How do you grip a surface that is greasy in one spot and polar right next door? That is the problem posed by this HPt domain-containing protein from a Rhodospirillaceae bacterium. Its helices present leucines, methionines and aromatic rings, interspersed with glycines and hydrogen-bonding groups.

Here is the target: MASEPGPAIDLDHLGIYTQGNRDLELELLTMFLPNAQGYVDAMAEQAEVVHDSEAWWMSAHSLKGVSLGVGAGQLAELAEAAELLRDGAAHRRQEQIAALRSALERVRRFVAELG

And here is the starting binder, an antibody Fv: VH: QVQLVQSGAEVKKPGASVKVSCKASGYTDTDYDLSWVRQAPGQGLEWMGWIIPKSGHTNYAQKLQGRVTMTTDTSTSTAYMELRSLRSDDTAVYYCARLNGRFFWFDGLWGRGTLVTVSS VL: DIQMTQSPSSVSASVGDRVTITCRASQGIFIMLAWYQQKPGKAPKLLIYAFSILLSGVPSRFSGSGSGTDFTLTISSLQPEDFATYYCQQTFNLTVTFGGGTKVEIK

Folding the sequences together gives this model.
Amino acid sequence: MASEPGPAIDLDHLGIYTQGNRDLELELLTMFLPNAQGYVDAMAEQAEVVHDSEAWWMSAHSLKGVSLGVGAGQLAELAEAAELLRDGAAHRRQEQIAALRSALERVRRFVAELG
Amino acid sequence: QVQLVQSGAEVKKPGASVKVSCKASGYTDTDYDLSWVRQAPGQGLEWMGWIIPKSGHTNYAQKLQGRVTMTTDTSTSTAYMELRSLRSDDTAVYYCARLNGRFFWFDGLWGRGTLVTVSS
Amino acid sequence: DIQMTQSPSSVSASVGDRVTITCRASQGIFIMLAWYQQKPGKAPKLLIYAFSILLSGVPSRFSGSGSGTDFTLTISSLQPEDFATYYCQQTFNLTVTFGGGTKVEIK
């Protein structure tokens, strides 16, 4: 039994804010996906910067915040880890981008199955 | 009870500096940014910047870049905002406010404000 | 910086009236918009976050709508205690901009 990551979206968490309104949940998640993708893509543009990258950190911090907001726990954890790479090696940043993209795809599939 | 307690009113001359404190109580285990917002008499709200108390990372409003410094002392749960080279148009009430790390909105926890008067 | 254009700057209305206040962002801000109420001598009070989500304890006569660049706060039936100044606020890309405010006066 390999351990599984938590759910792609914690609907109990999101439900605190939406009061269980599924249409609102789907609307928020559908708007979340392209914005989260935009943050990951912005980080990827900074992956090869050899110095401290404020732009990398800003995108990672933004992604963490919106992920926590919608209950995307794995994305939030990976974004927090990405914050620590603002002056990290390019190969570590590239590995983190791959992990973020994989986690974002999990969320995308979850949202597709929800609706 | 979760509270933000600010230092008292100050009167300063142009060219001086002011350092306002904001002591947090009742929260230490959440992802919050602490923001400073000021309001000149009869005017709207103006964001000054935020600090992440856990890491010390800051982001300042562009118009204040170079004149403002925000710091934290985690041992006392106190944040500080220092504004230098004061001018008369820095006269305002200065608020500290909690910026929620989820979607980054001010979640209803504000200090009562600190009046800073800058006059010659 | 992202500019927030809030209108009207003031409105005078009677108890029971529907009041609408608009904010326009100079660029898309996703859902990163909140509405605040401020009474004289007090710190601002959050009403709505994520453009449309009503904070627990805020009366249901308040509602938010919009997305992208254009947002609206609606008070469906104005009450005497709603006399205040209202501000919109964006936090897109970790910067914060407030609208200029709308003073609501009850007659």
């Amino acid at each position: 039994m390999a351990s599984e990551p938590g759910p792609a979206i914690d609907l109990d968490h999101l439900g605190i804010y939406t009061q269980g309104n599924r249409d609102l949940e789907l609307e928020l998640l559908t708007m979340f996906l392209p914005n989260a993708q935009g943050y990951v893509d912005a980080m990827a543009e900074q992956a090869e910067v050899v110095h401290d990258s404020e732009a990398w950190w800003m995108s990672a911090h933004s992604l963490k915040g919106v992920s926590l907001g919608v209950g995307a726990g794995q994305l939030a954890e990976l974004a927090e880890a990405a914050e620590l790479l603002r002056d990290g090696a390019a190969h570590r940043r590239q590995e983190q981008i791959a992990a973020l993209r994989s986690a974002l795809e999990r969320v995308r599939r979850f949202v597709a199955e929800l609706g | 009870q979760v509270q933000l307690v600010q230092s008292g009113a100050e009167v300063k001359k142009p060219g001086a500096s002011v350092k306002v404190s904001c002591k947090a109580s009742g929260y230490t285990d959440t992802d919050y940014d602490l923001s400073w917002v000021r309001q000149a008499p009869g005017q709207g709200l103006e964001w000054m910047g935020w600090i992440i108390p856990k890491s010390g990372h800051t982001n300042y409003a562009q118009k204040l870049q170079g004149r403002v410094t925000m710091t934290t002392d985690t041992s006392t749960s106190t944040a500080y905002m220092e504004l230098r080279s004061l001018r008369s148009d820095d006269t305002a009430v200065y608020y500290c406010a909690r910026l929620n790390g989820r979607f980054f909105w001010f979640d209803g926890l504000w200090g009562r404000g600190t009046l800073v008067t800058v006059s010659s | 910086d992202i500019q927030m254009t809030q209108s009207p700057s003031s409105v005078s209305a009677s108890v029971g009236d529907r009041v609408t206040i608009t904010c326009r962002a100079s660029q898309g801000i996703f859902i990163m918009l909140a509405w605040y109420q401020q009474k004289p001598g007090k710190a601002p009070k959050l009403l709505i976050y994520a453009f449309s989500i009503l904070l627990s304890g805020v009366p249901s006569r308040f509602s938010g709508s919009g997305s992208g660049t254009d947002f609206t706060l609606t008070i469906s039936s104005l009450q005497p205690e709603d006399f205040a100044t209202y501000y919109c606020q964006q936090t897109f890309n970790l910067t914060v901009t407030f609208g200029g405010g709308t003073k609501v006066e009850i007659k």

Binder residues carry HC or LC, for heavy or light chain, and unmarked residues are the target's. Numbering runs sequentially along each chain. Every structure is modelled, and every verdict on binding is a prediction from that modelled interface, with nothing measured.

We begin with phenylalanine in place of HC His57. This mutant is likely to bind less avidly than the starting design. The histidine rests against the target's Trp57, whereas the mutant cannot be placed reliably on the target. Perhaps this spot needs a ring with some polarity.

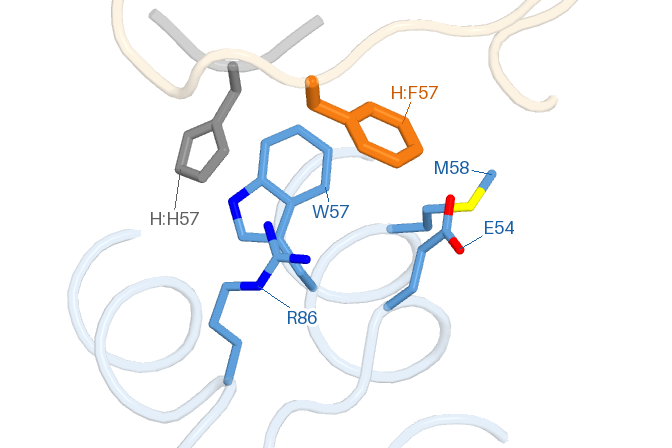
Phenylalanine in place of HC His57, with the old side chain gray, the new one orange, and target residues Glu54, Trp57, Met58 and Arg86 blue. In every panel, a dashed line is a polar contact in that particular model; some don't hold up in repeat predictions, and the text doesn't count them.

Next, proline in place of LC Leu94. The predicted direction for binding is downward. Leucine reaches from the third LC loop to Trp57, Met58 and His61, and with proline no dependable arrangement emerges. Proline's shorter reach or its constrained backbone could be responsible.

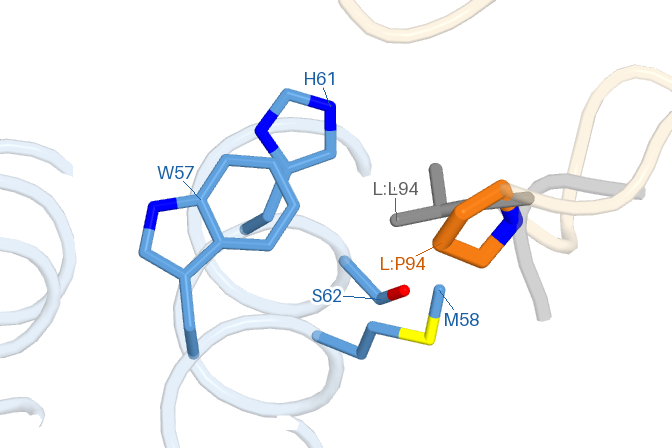
Proline in place of LC Leu94, beside the target's Trp57, Met58 and His61.

Now pair that proline with glutamine in place of LC Phe92. In a word, the prediction is worse. The phenylalanine only grazes Asn35 and Tyr39, and the mutant's contacts are uncertain. Since proline alone is already unfavorable, we learn little about glutamine.

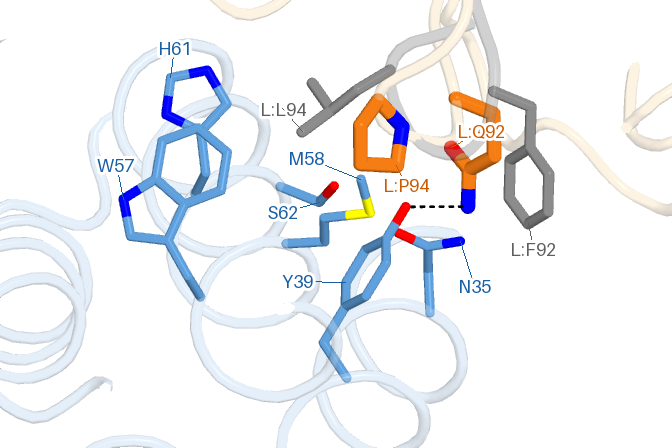
Proline in place of LC Leu94 and glutamine in place of LC Phe92, with the target's Asn35, Tyr39, Met58 and His61.

Take threonine in place of LC Ile53, in the second LC loop. We expect this mutant to bind less tightly than the starting design. Isoleucine leans on Tyr17, and threonine keeps its branching while introducing a hydroxyl. That polarity may be unwelcome, though the modelled complex is too uncertain to tell us.

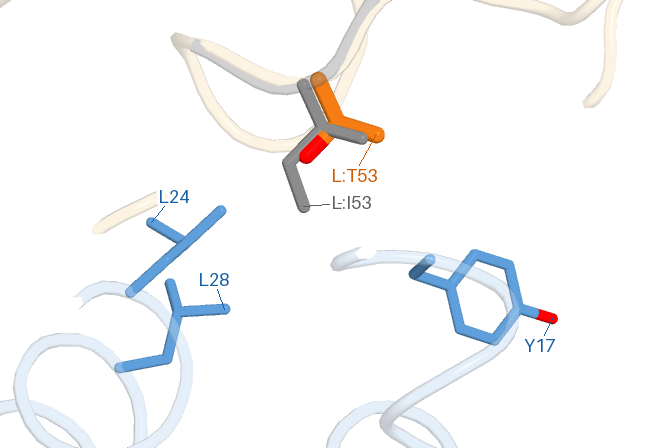
Threonine in place of LC Ile53, overlaid on the earlier pose near the target's Tyr17, Leu24 and Leu28.

What about tryptophan in place of LC Phe92, with phenylalanine in place of LC Asn93? Predicted binding goes down. Both original residues brush Tyr39, and the asparagine also skims Met58 and Ser62. The mutant finds no convincing fit, so two bulky rings may be too much for this partly polar patch.

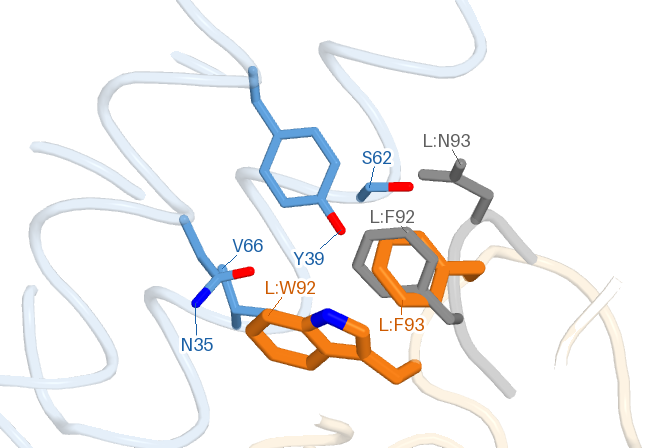
Tryptophan in place of LC Phe92 and phenylalanine in place of LC Asn93, with the target's Asn35, Tyr39 and Ser62.

Now we have phenylalanine in place of LC Ser52 and tyrosine in place of LC Val96. If I had to sum up the prediction in a word, it'd be better. Serine hardly reaches Leu24, while phenylalanine lies against both Leu24 and Leu28. Neither residue at LC 96 keeps in contact with the target. Covering those leucines is the plausible gain, although the edits arrive together. Both carry forward into the best design so far.

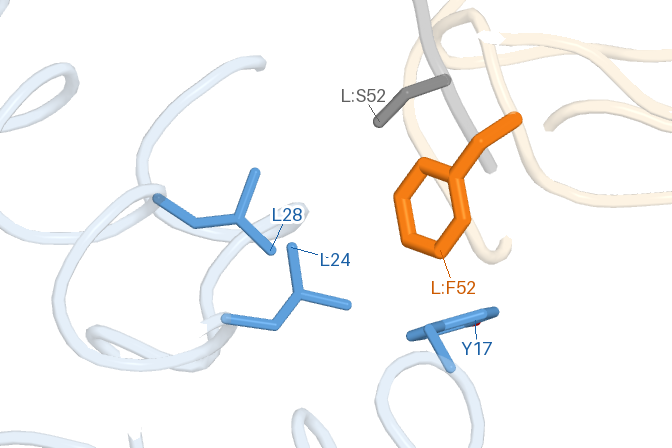
Phenylalanine in place of LC Ser52, with the target's Tyr17, Leu24 and Leu28.

On that background, try isoleucine in place of HC Phe103 and tyrosine in place of LC Phe30. This mutant is likely to bind far less avidly than the best design so far. The HC ring touches Tyr17, Gly69 and Val70, while the LC ring nestles among Met31, Phe32, Asn35 and Val66. Branching near the backbone might hinder the first site, or a buried hydroxyl the second. Without a trustworthy structure or separate edits, we cannot choose.

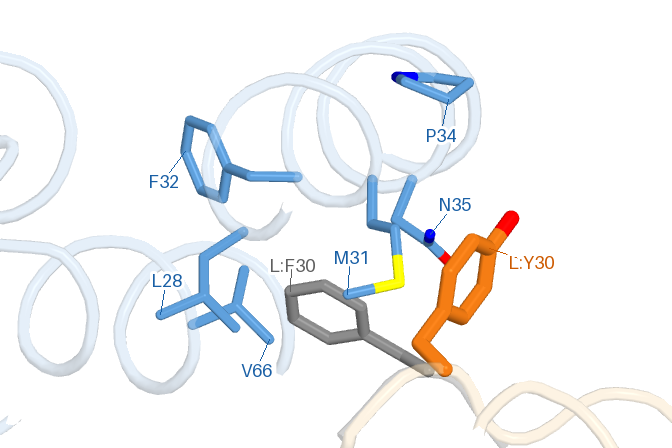
Tyrosine in place of LC Phe30, overlaid on the earlier pose among the target's Met31, Phe32, Asn35 and Val66.

Next comes leucine in place of HC Phe104, together with threonine in place of LC Ile53. The predicted direction is steeply downward. In the best design so far, the original side chains meet Leu68 and Tyr17, respectively. Where their replacements sit is unresolved, but two nonpolar contacts may be suffering at once.

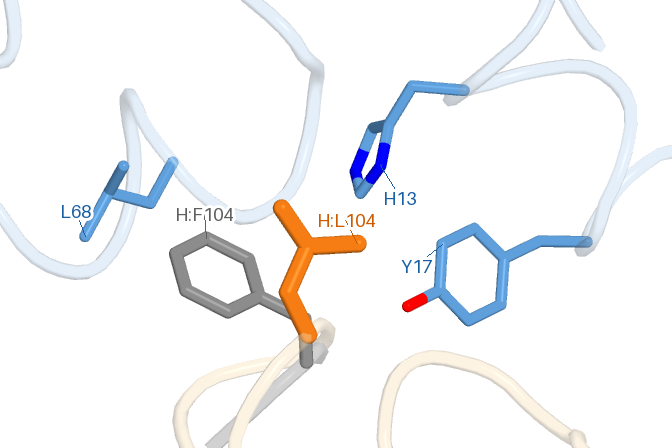
Leucine in place of HC Phe104, with the target's His13, Tyr17 and Leu68.

Here is threonine in place of LC Ile53 alone, on the same background. My one-word summary of the prediction is worse. Threonine only grazes Tyr17, and contacts shift elsewhere. HC His57 gains a hydrogen bond to Trp57, HC Arg102 meets His61, and HC Phe103 trades Gly69 for Leu68, evidently without compensating. The drop is smaller than the pair's, suggesting that leucine at HC 104 carries its own cost.

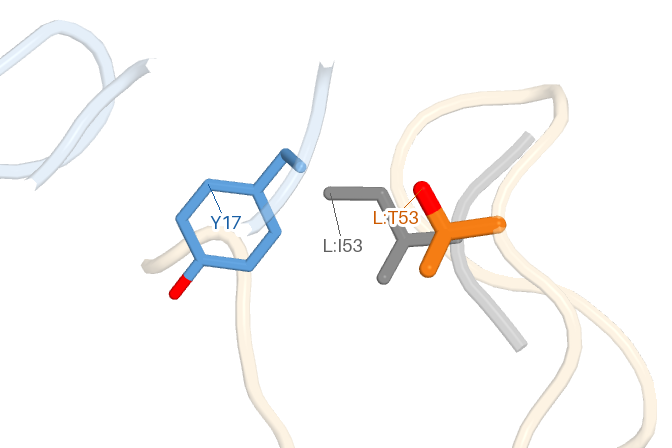
Threonine in place of LC Ile53, beside the target's Tyr17.

Consider serine in place of HC Arg102, in the third HC loop. This mutant is expected to bind much more weakly than the best design so far. Arginine lies against Gly65, close to the like charge of Lys64. Serine removes that repulsion, yet yields no reliable complex. My inference is that the long side chain's reach across the helix outweighs its electrostatic cost.

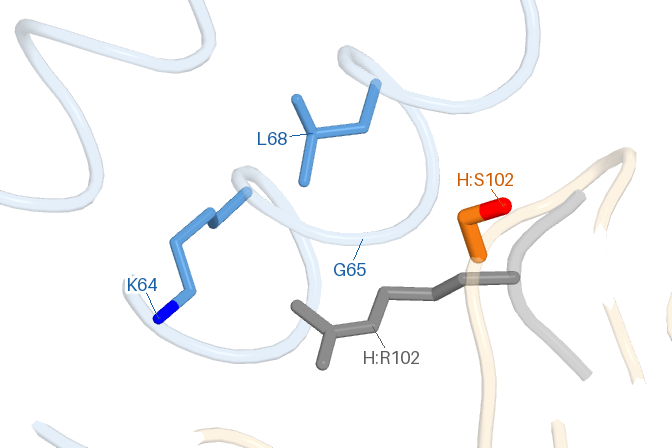
Serine in place of HC Arg102, with the target's Lys64, Gly65 and Leu68.

Next door, we put arginine in place of HC Phe103. Predicted binding falls sharply. The ring's contacts with Tyr17, Gly69 and Val70 give way to an uncertain placement. A charged group is probably costly to bury against this largely nonpolar surface.

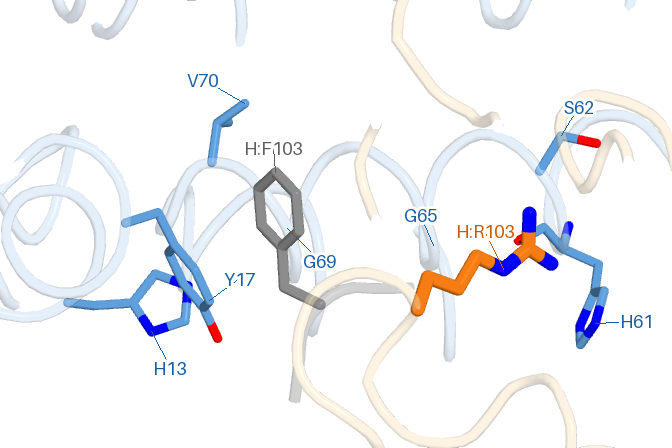
Arginine in place of HC Phe103, with target residues including Tyr17, Gly69 and Val70.

And leucine in place of HC Phe103? In a word, the prediction is better. Of the ring's partners, leucine keeps only Gly69, so the contacts alone don't explain the gain. A smaller hydrophobic group may sit more comfortably where glycine leaves the helix backbone exposed. This edit joins the best design so far.

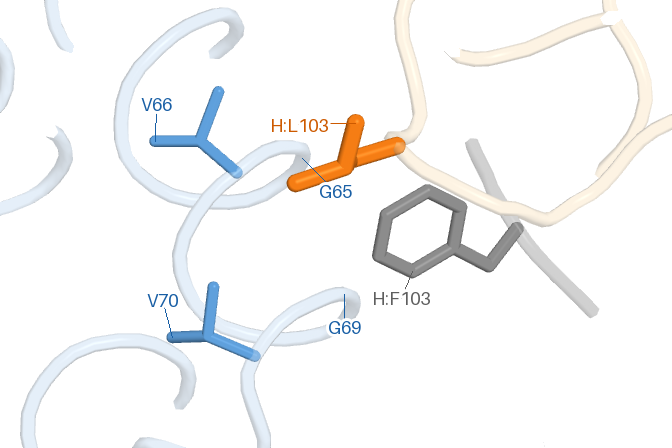
Leucine in place of HC Phe103, with the old binder overlaid on the new pose near the target's Gly65, Val66, Gly69 and Val70.

In the first LC loop, take aspartate in place of LC Phe30 and lysine in place of LC Ile31. This mutant is likely to bind far less avidly. Between them, the original residues cover Leu28, Met31, Phe32, Asn35 and Val66, and the charged pair has no credible placement. Presumably this oily patch offers little in return for stripping water from charges, though we cannot apportion the blame.

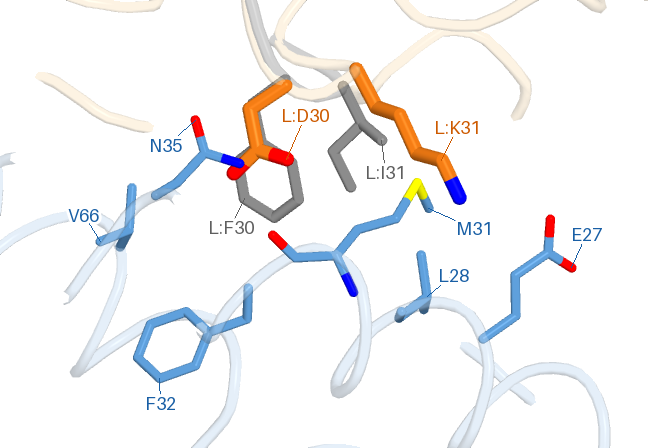
Aspartate in place of LC Phe30 and lysine in place of LC Ile31, overlaid on the earlier pose near the target's Leu28, Met31, Phe32 and Val66.

Now valine in place of LC Ile53, with glutamine in place of LC Phe92. The predicted direction is upward. Phenylalanine by now rests against Tyr39, whereas glutamine's amide hydrogen-bonds to both Tyr39 and Asn35. Valine stays nonpolar but gives up steady contact with Tyr17, while neighboring LC Phe52 recovers a contact with Leu28 that had lapsed. The hydrogen bonds are an attractive explanation, but neither edit is tested alone. Both carry forward.

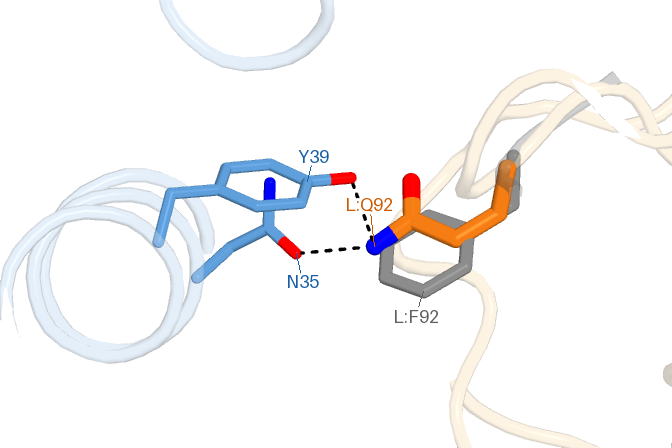
Glutamine in place of LC Phe92, with the target's Asn35 and Tyr39.

Then there is glutamine in place of LC Phe52. Summed up briefly, the prediction is far worse. The ring covers Leu24 and Leu28, while glutamine merely brushes Leu24. Elsewhere, HC Arg102 loses Gly65, and HC Phe104 loses its backbone hydrogen bond to Tyr17. This suggests that the ring helps seat the whole binder, and it stays.

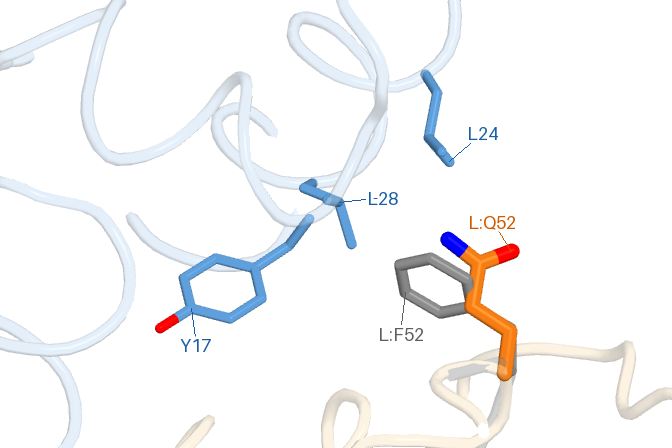
Glutamine in place of LC Phe52, with the target's Tyr17, Leu24 and Leu28.

The overall best design therefore carries HC Leu103 with LC Phe52, LC Val53, LC Gln92 and LC Tyr96. It is predicted to bind far better than the start, with moderate confidence in the modelled interface.

Here is its sequence: VH: QVQLVQSGAEVKKPGASVKVSCKASGYTDTDYDLSWVRQAPGQGLEWMGWIIPKSGHTNYAQKLQGRVTMTTDTSTSTAYMELRSLRSDDTAVYYCARLNGRLFWFDGLWGRGTLVTVSS VL: DIQMTQSPSSVSASVGDRVTITCRASQGIFIMLAWYQQKPGKAPKLLIYAFFVLLSGVPSRFSGSGSGTDFTLTISSLQPEDFATYYCQQTQNLTYTFGGGTKVEIK

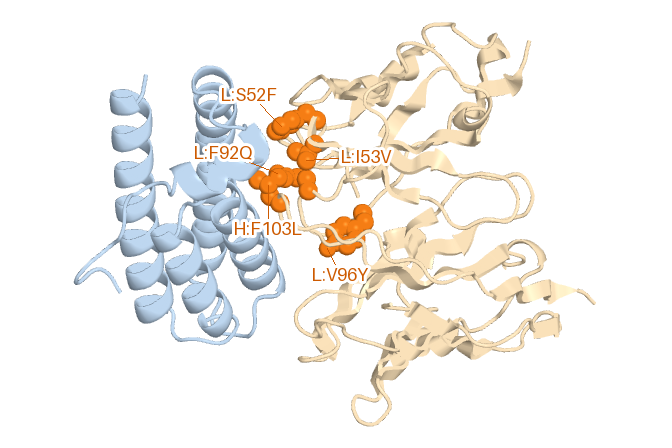
The final complex, with the target pale blue, the binder pale orange, and side chains that differ from the start as orange spheres.

So what does this target want? The predictions favor hydrophobic cover over its oily patches: LC Phe30 and LC Ile31 around Met31, LC Phe52 across Leu24 and Leu28, and LC Leu94 against Met58 and His61. At Asn35 and Tyr39, they appear to favor amides, with LC Gln92 hydrogen-bonding to both and LC Asn93 to the tyrosine.

From the other chain, they favor the long HC Arg102 over Gly65 and Leu68, the nonpolar HC Leu103 against Gly69, and probably the ring of HC Phe104 beside Tyr17. HC His57 offers a polar ring that touches Trp57 and, in the final model, hydrogen-bonds to Arg86.

They discourage charge at HC 103 or across LC 30 and 31, polar replacements at LC 52 and 53, serine at HC 102, proline at LC 94, and paired bulky rings at LC 92 and 93.